The target is a late embryogenesis abundant protein from Zunongwangia, or possibly one domain of it: MLGGIAAGAAYYFGKDKVKGYSQALENLSFNLKSVNNISFDGLGGLSLKADVQIVNPSNLDLSIPGSMINIQQIEFFTKSGQLLGTANTNINNIAISAQGTKLLQNIPVQIPISQALGNISELLDIVGDSSNLNIATTIEIFGKQFTL

The starting design is a minibinder of 93 residues: SSSAEVEELRKYVKELIEQVKEKAEELEEELGEDDPHVKETKEQIEEYEEMVEDGDEEELIEAGLMLKILYVVIVAQIVQAEKKEEEEEEEEN

Predicted complex (target, then binder):
Amino acid sequence: MLGGIAAGAAYYFGKDKVKGYSQALENLSFNLKSVNNISFDGLGGLSLKADVQIVNPSNLDLSIPGSMINIQQIEFFTKSGQLLGTANTNINNIAISAQGTKLLQNIPVQIPISQALGNISELLDIVGDSSNLNIATTIEIFGKQFTL
Amino acid sequence: SSSAEVEELRKYVKELIEQVKEKAEELEEELGEDDPHVKETKEQIEEYEEMVEDGDEEELIEAGLMLKILYVVIVAQIVQAEKKEEEEEEEEN
Repeated sequence: MLGGIAAGAAYYFGKDKVKGYSQALENLSFNLKSVNNISFDGLGGLSLKADVQIVNPSNLDLSIPGSMINIQQIEFFTKSGQLLGTANTNINNIAISAQGTKLLQNIPVQIPISQALGNISELLDIVGDSSNLNIATTIEIFGKQFTL
Repeated sequence: SSSAEVEELRKYVKELIEQVKEKAEELEEELGEDDPHVKETKEQIEEYEEMVEDGDEEELIEAGLMLKILYVVIVAQIVQAEKKEEEEEEEEN
């Protein structure tokens, strides 16, 4: 439930628009499209770049202030559910039209050495196919945080 | 650990270094000797060779773990270099 959205949005957009924006948010998807530029930094761990696609399947534009997306963190998990790495990046004011998509490219990701060591065999799987990673994205929209 | 166990570990890590060197040669064939990833990989291998020559048990364990990760990174870099070549050929045709 998006309680803070209800108060602000009800004054500005009306009750029906609040419900529509809540449904749009619940249906947003973030899809890992590729990983590249993997590099070894010794005890500093691993770094790579990720491309992430945002899909807005709703009939609502996410393109006005308050309804645009601010990405705060993307977490990367192995298929077994272990947290492998993070991108702590603030990508702000992302506008996505109704039924539109947006590709975010070259997002820097850090994998701590302890996570790399604990998941050596899954790193080999990831080399061949980036679909072996799952992501969870923390965004801000309507002044509130959500992890999708 | 005994002195004999440490020397067996040293031998194992030196064998791992040779495997990493072989994979690094494949990376060099893909990217060329002047590529930054190739240069960085060669420097990292040299650092681990120095560590292994006179390292104690703790240093040998660390080197072994780091070399396994370095091997995976080299493989990933080769795979990505091969994908880039395929994409360039498709664009030309």

The site has two parts. The target's strands and loops present I38, F40, L43 and L46 alongside exposed backbone, while its helices supply the nonpolar I113, A116, L117, I120, L123, L124 and V127. The binder lays helix 3 across both parts, with helix 2 beside target F40. Every effect on binding described here is estimated from computed structures, and none has been tested by experiment. Each mutant is made from, and compared with, the best design so far, called the reference.

Q: If E40F were made, would binding to the target suffer?

A: Yes, predicted binding suffers badly. Binder E40, on helix 2, lies close to target D41, so replacing it removes a pairing of like charges. With phenylalanine there, however, the binder can no longer be placed reliably on the target. A large nonpolar ring may be a poor neighbour for the aspartate, but there are no dependable contacts to confirm this. The starting design remains the reference.

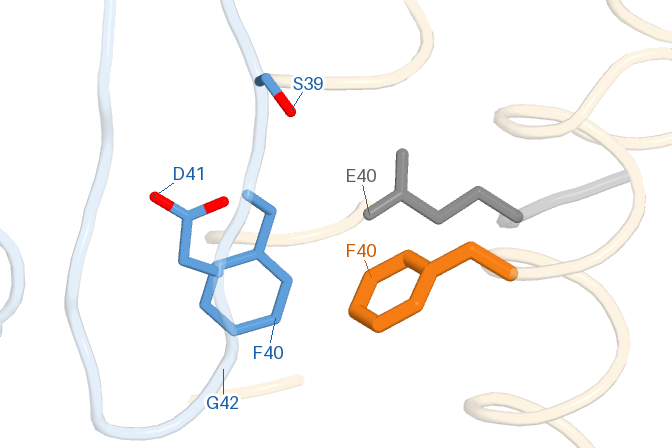
Binder mutation E40F is shown near target S39, F40, D41 and G42, with the old side chain gray, the new one orange and the target's residues blue. In every panel, a dashed line is a polar contact in that particular model; the description keeps to bonds found in a majority of the models.

Q: Would the Q44V/V72L mutant hurt the binder's grip on the target?

A: Yes, it is expected to weaken binding, and neither mutation is kept. On helix 2, binder Q44 forms a hydrogen bond to the backbone of target F40, whereas valine can only rest against that residue. On helix 3, leucine at 72 keeps the contacts with target L123 and L124 and also reaches L46 and I120.

The neighbours shift too. Binder M66 trades target L117 for G42 and binder K68 picks up L117, while binder Y48 loses target F40 and binder I69 loses target L46. The lost hydrogen bond or the disturbed packing could be responsible, and the two mutations cannot be judged separately.

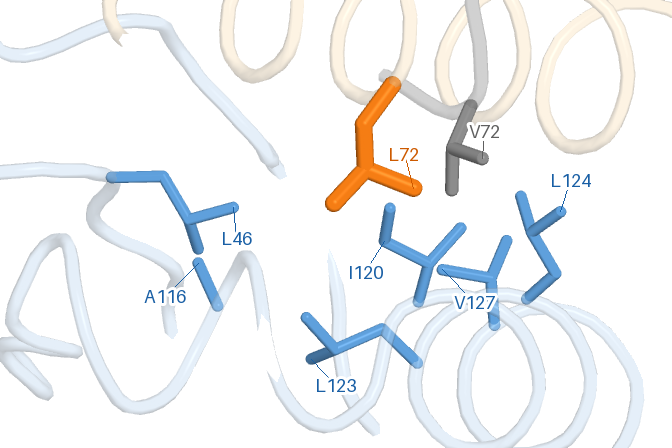
Binder mutation V72L is shown among target L46, I120, L123 and L124.

Q: Should I prioritize Q44Y/I69V when choosing which binders to make?

A: Yes, prioritize it; predicted binding rises. Tyrosine at binder position 44 also gives up the backbone hydrogen bond, but it lies against both target F40 and G42, and binder M66 again moves from target L117 to G42. On helix 3, the shorter V69 keeps target F40, A116 and L117, lets go of L46 and I120, and gains I113.

A flat ring plausibly suits the open surface beside a glycine, though the gain belongs to the pair of mutations. This mutant becomes the reference.

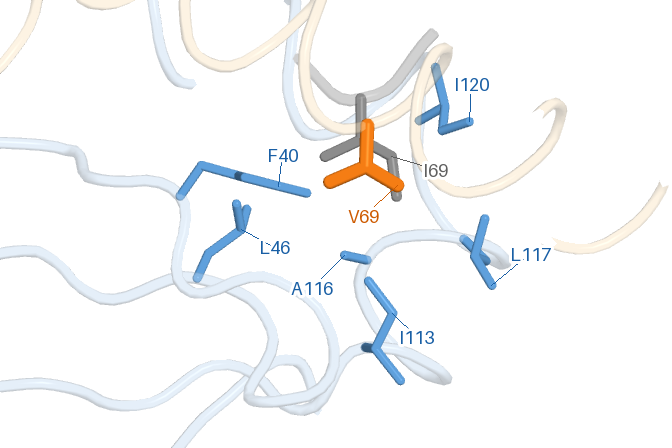
Binder mutation I69V is shown with target F40, L46, I113, A116, L117 and I120.

Q: If N93Q were made, would binding suffer?

A: No, it is predicted to hold steady. The binder's last residue makes no lasting contact with the target as either amide. Elsewhere, binder V72 gains target I120 and binder K83 forms a hydrogen bond to the backbone of target G128, without a clear benefit. The reference stays.

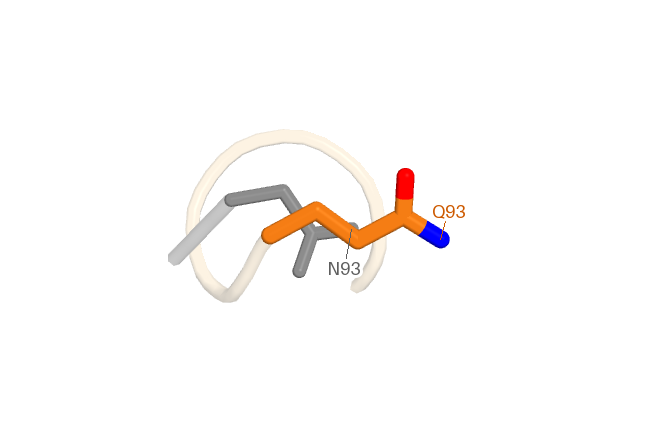
Binder mutation N93Q is shown, with no target residue near enough to draw.

Q: Would V73G loosen the binder's hold on the target?

A: No, it improves modelled binding. Binder V73, on helix 3, sits against target I38, S39, F40 and L46, while glycine only grazes I38, F40 and L46. Binder V72 gains target I120, and binder Q80 loses its packing against target N36.

Glycine usually costs a helix some stability and buries less surface, so the contacts alone do not explain the gain. One possibility is that removing the branched side chain lets the helix settle more comfortably against the target's strand. V73G joins Q44Y/I69V in the reference.

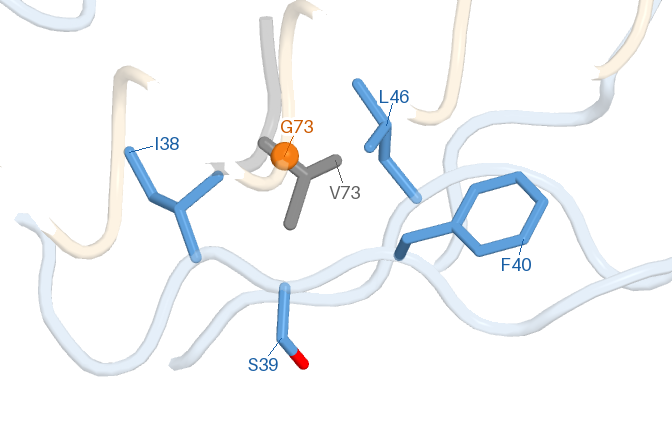
Binder mutation V73G is shown facing target I38, S39, F40 and L46.

Q: Does Q77N deserve priority among the binders to make?

A: Not particularly; computed binding is about the same. Binder Q77, on helix 3, forms a hydrogen bond to the backbone of target I38. Asparagine, shorter by one carbon, only brushes that residue, which suggests that this bond is dispensable. The reference keeps Q77.

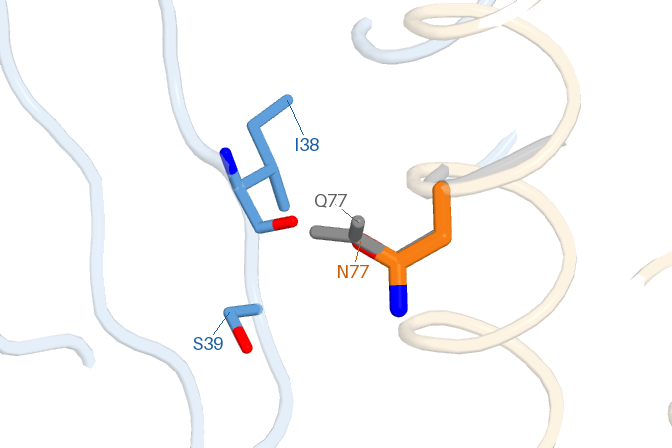
Binder mutation Q77N is shown beside target I38 and S39.

Q: If T41S were made, would binding be any poorer?

A: No, it is expected to stay level. Although binder position 41 is on helix 2, neither threonine nor serine has a steady contact with the target, so the lost methyl group appears to matter little. The mutation is not carried forward.

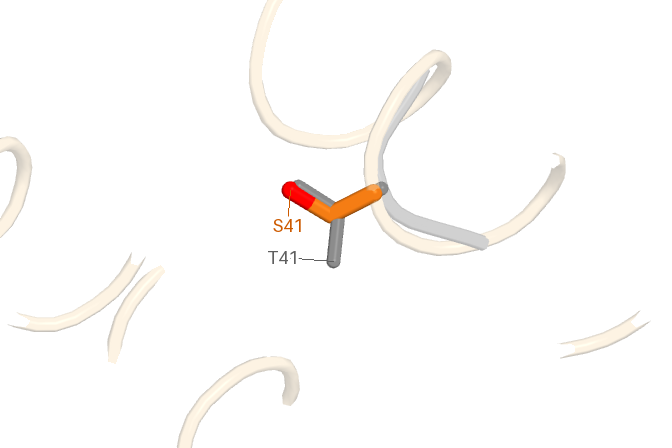
Binder mutation T41S is shown, with no target residue in drawing range.

Q: Would the E91A mutant hurt the binder's grip?

A: No, predicted binding holds steady. Binder E91 is at the far end of helix 3, and neither it nor the alanine engages the target. The reference is unchanged.

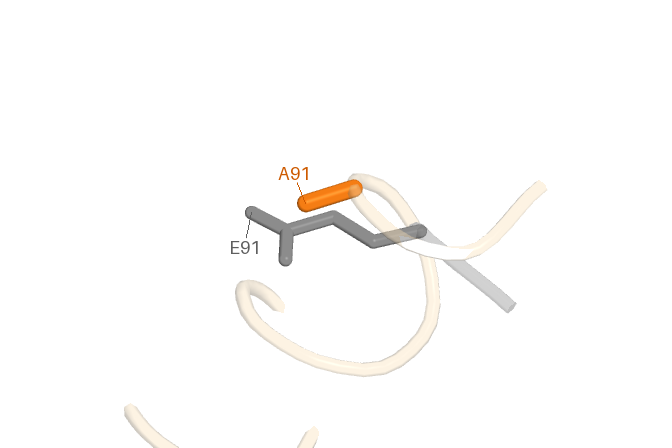
Binder mutation E91A is shown, with no target residue close enough to appear.

Q: Should I prioritize E8A?

A: There is no particular reason to; modelled binding hardly moves. The mutation removes a charge from binder helix 1, at a position with no regular target contact before or after. The reference keeps E8.

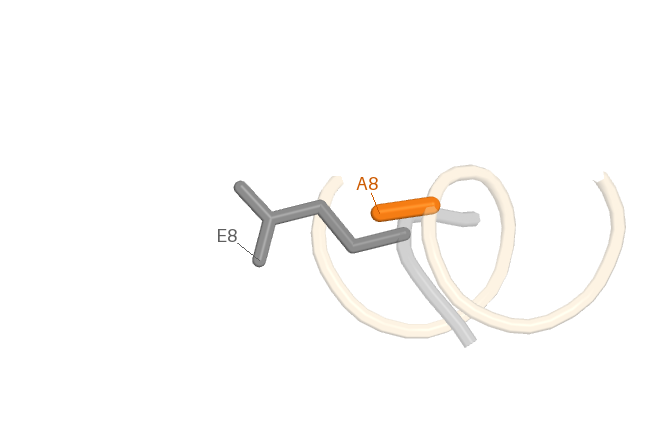
Binder mutation E8A is shown, with the target too distant to draw.

Q: If E18A/D35N were made, would binding to the target suffer?

A: No, the prediction is much the same. Binder E18 is on helix 1 and binder D35 is in a loop, and both positions stay out of the interface in either form. Removing these two charges together seems tolerable but brings no advantage, so the reference stands.

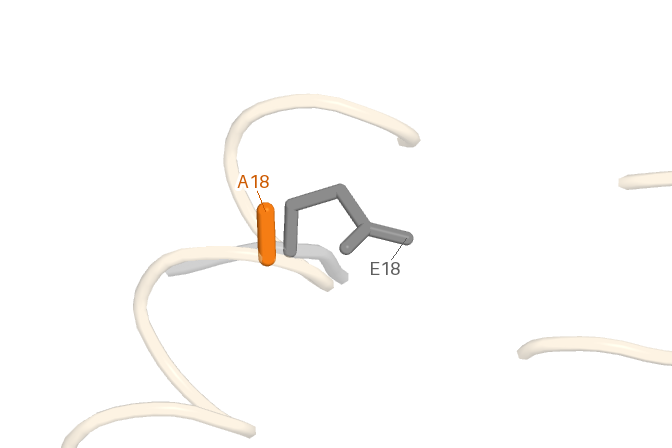
Binder mutation E18A is shown, with no target residue nearby.

Q: Would L70Y/Q80R weaken the binder's grip on the target?

A: Yes, predicted binding weakens greatly. Both positions are on binder helix 3. Tyrosine at 70 lies against target F40, as leucine does. Binder Q80 rests on target N37 and forms hydrogen bonds to the backbone of N37 and I38, whereas arginine retains only hydrogen bonding to N37.

The losses spread: binder Y44 leaves target G42, binder Y48 leaves target F40, and binder Q77 loses its bond to target I38. The larger ring may crowd the side chains around F40, or arginine may be a poor substitute for an amide that can both donate and accept hydrogen bonds. Neither cause is isolated, and both mutations are dropped.

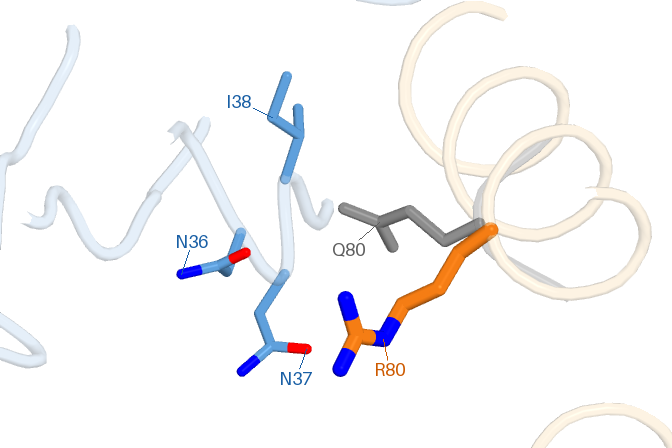
Binder mutation Q80R is shown next to target N36, N37 and I38.

Q: Is E62Y/Q77N worth making ahead of the reference?

A: Not especially; expected binding is essentially unchanged. On helix 3, binder E62 only skims target L43, and tyrosine makes fuller contact with it. Binder N77 again lacks the hydrogen bond to target I38, lightly touching I38 and S39. Since Q77N alone is neutral, the added packing seems to contribute little. Neither mutation is kept.

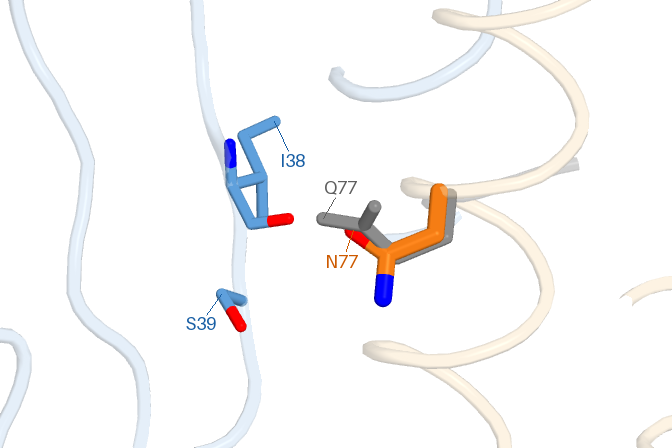
Binder mutation Q77N is shown with target I38 and S39.

Q: If G73V/A76Y were made, would binding suffer?

A: Yes, computed binding falls. The restored valine at binder position 73 meets target S39 and F40. One helical turn along, tyrosine keeps the alanine's contacts with target I38 and V127, and adds packing and a backbone hydrogen bond at N37. Binder V72 gains target L123, while binder Y44 loses target G42.

Added contacts evidently do not guarantee a better fit. The decline agrees with the earlier preference for glycine at 73, so the effect of A76Y alone remains unknown. The reference retains G73 and A76.

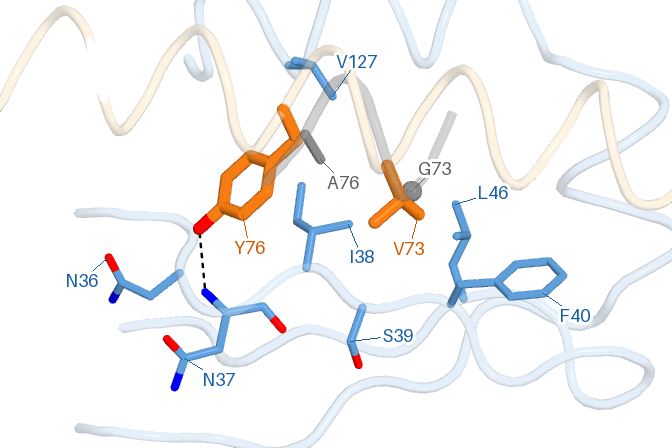
Binder mutations A76Y and G73V are shown with target N37, I38, S39, F40 and V127.

Q: Would E22A hurt the binder's hold?

A: No, binding is predicted to stay about level. Binder position 22, on helix 1, has no persistent target contact as glutamate or as alanine. The reference stays as it is.

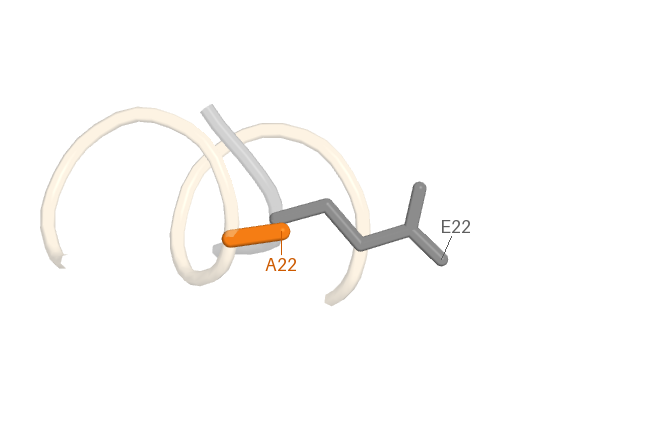
Binder mutation E22A is shown, with no target residue close enough to include.

Q: Should I prioritize V75P/V79M when choosing which binders to make?

A: No, deprioritize it; predicted binding falls sharply. In the reference, binder V75 rests on target L124 and binder V79 on target V127, but the mutant has no trustworthy bound arrangement. Proline lacks the backbone hydrogen that a helix needs, so disruption of helix 3 is a likely cause, although the longer methionine cannot be cleared. Neither mutation is kept.

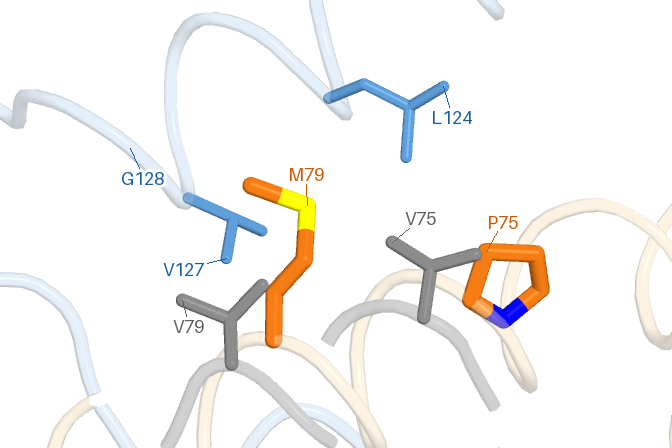
Binder mutations V79M and V75P are shown near target L124, V127 and G128.

The best design overall carries Q44Y/I69V/V73G, has a confidently modelled interface, and is predicted to bind far better than the start: SSSAEVEELRKYVKELIEQVKEKAEELEEELGEDDPHVKETKEYIEEYEEMVEDGDEEELIEAGLMLKVLYVGIVAQIVQAEKKEEEEEEEEN

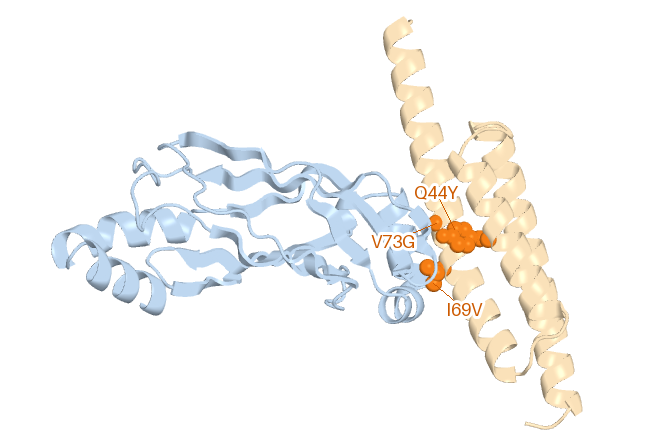
The whole final complex is shown with the target pale blue, the binder pale orange, and the side chains that differ from the start as orange spheres.

For this target, the predictions favor an unbroken, largely nonpolar helix 3, supported by aromatic side chains on helix 2. Binder Y44, Y48, M66, V69 and L70 gather around target F40, with tyrosine at 44 and valine at 69 favored as a pair. Binder L65, V69, V72, V75, A76 and V79 offer small or medium aliphatic side chains to the target's helices. At binder position 73, glycine is preferred to valine. Binder Q77 and Q80 offer amides to the target backbone at N37 and I38, though the bond from 77 appears optional.

The predictions argue against phenylalanine at binder position 40 and against the pairs Q44V/V72L, L70Y/Q80R, G73V/A76Y and V75P/V79M, so extra bulk along the contact face of helix 3, or a proline within it, calls for caution. The mutations tried away from the interface make little predicted difference.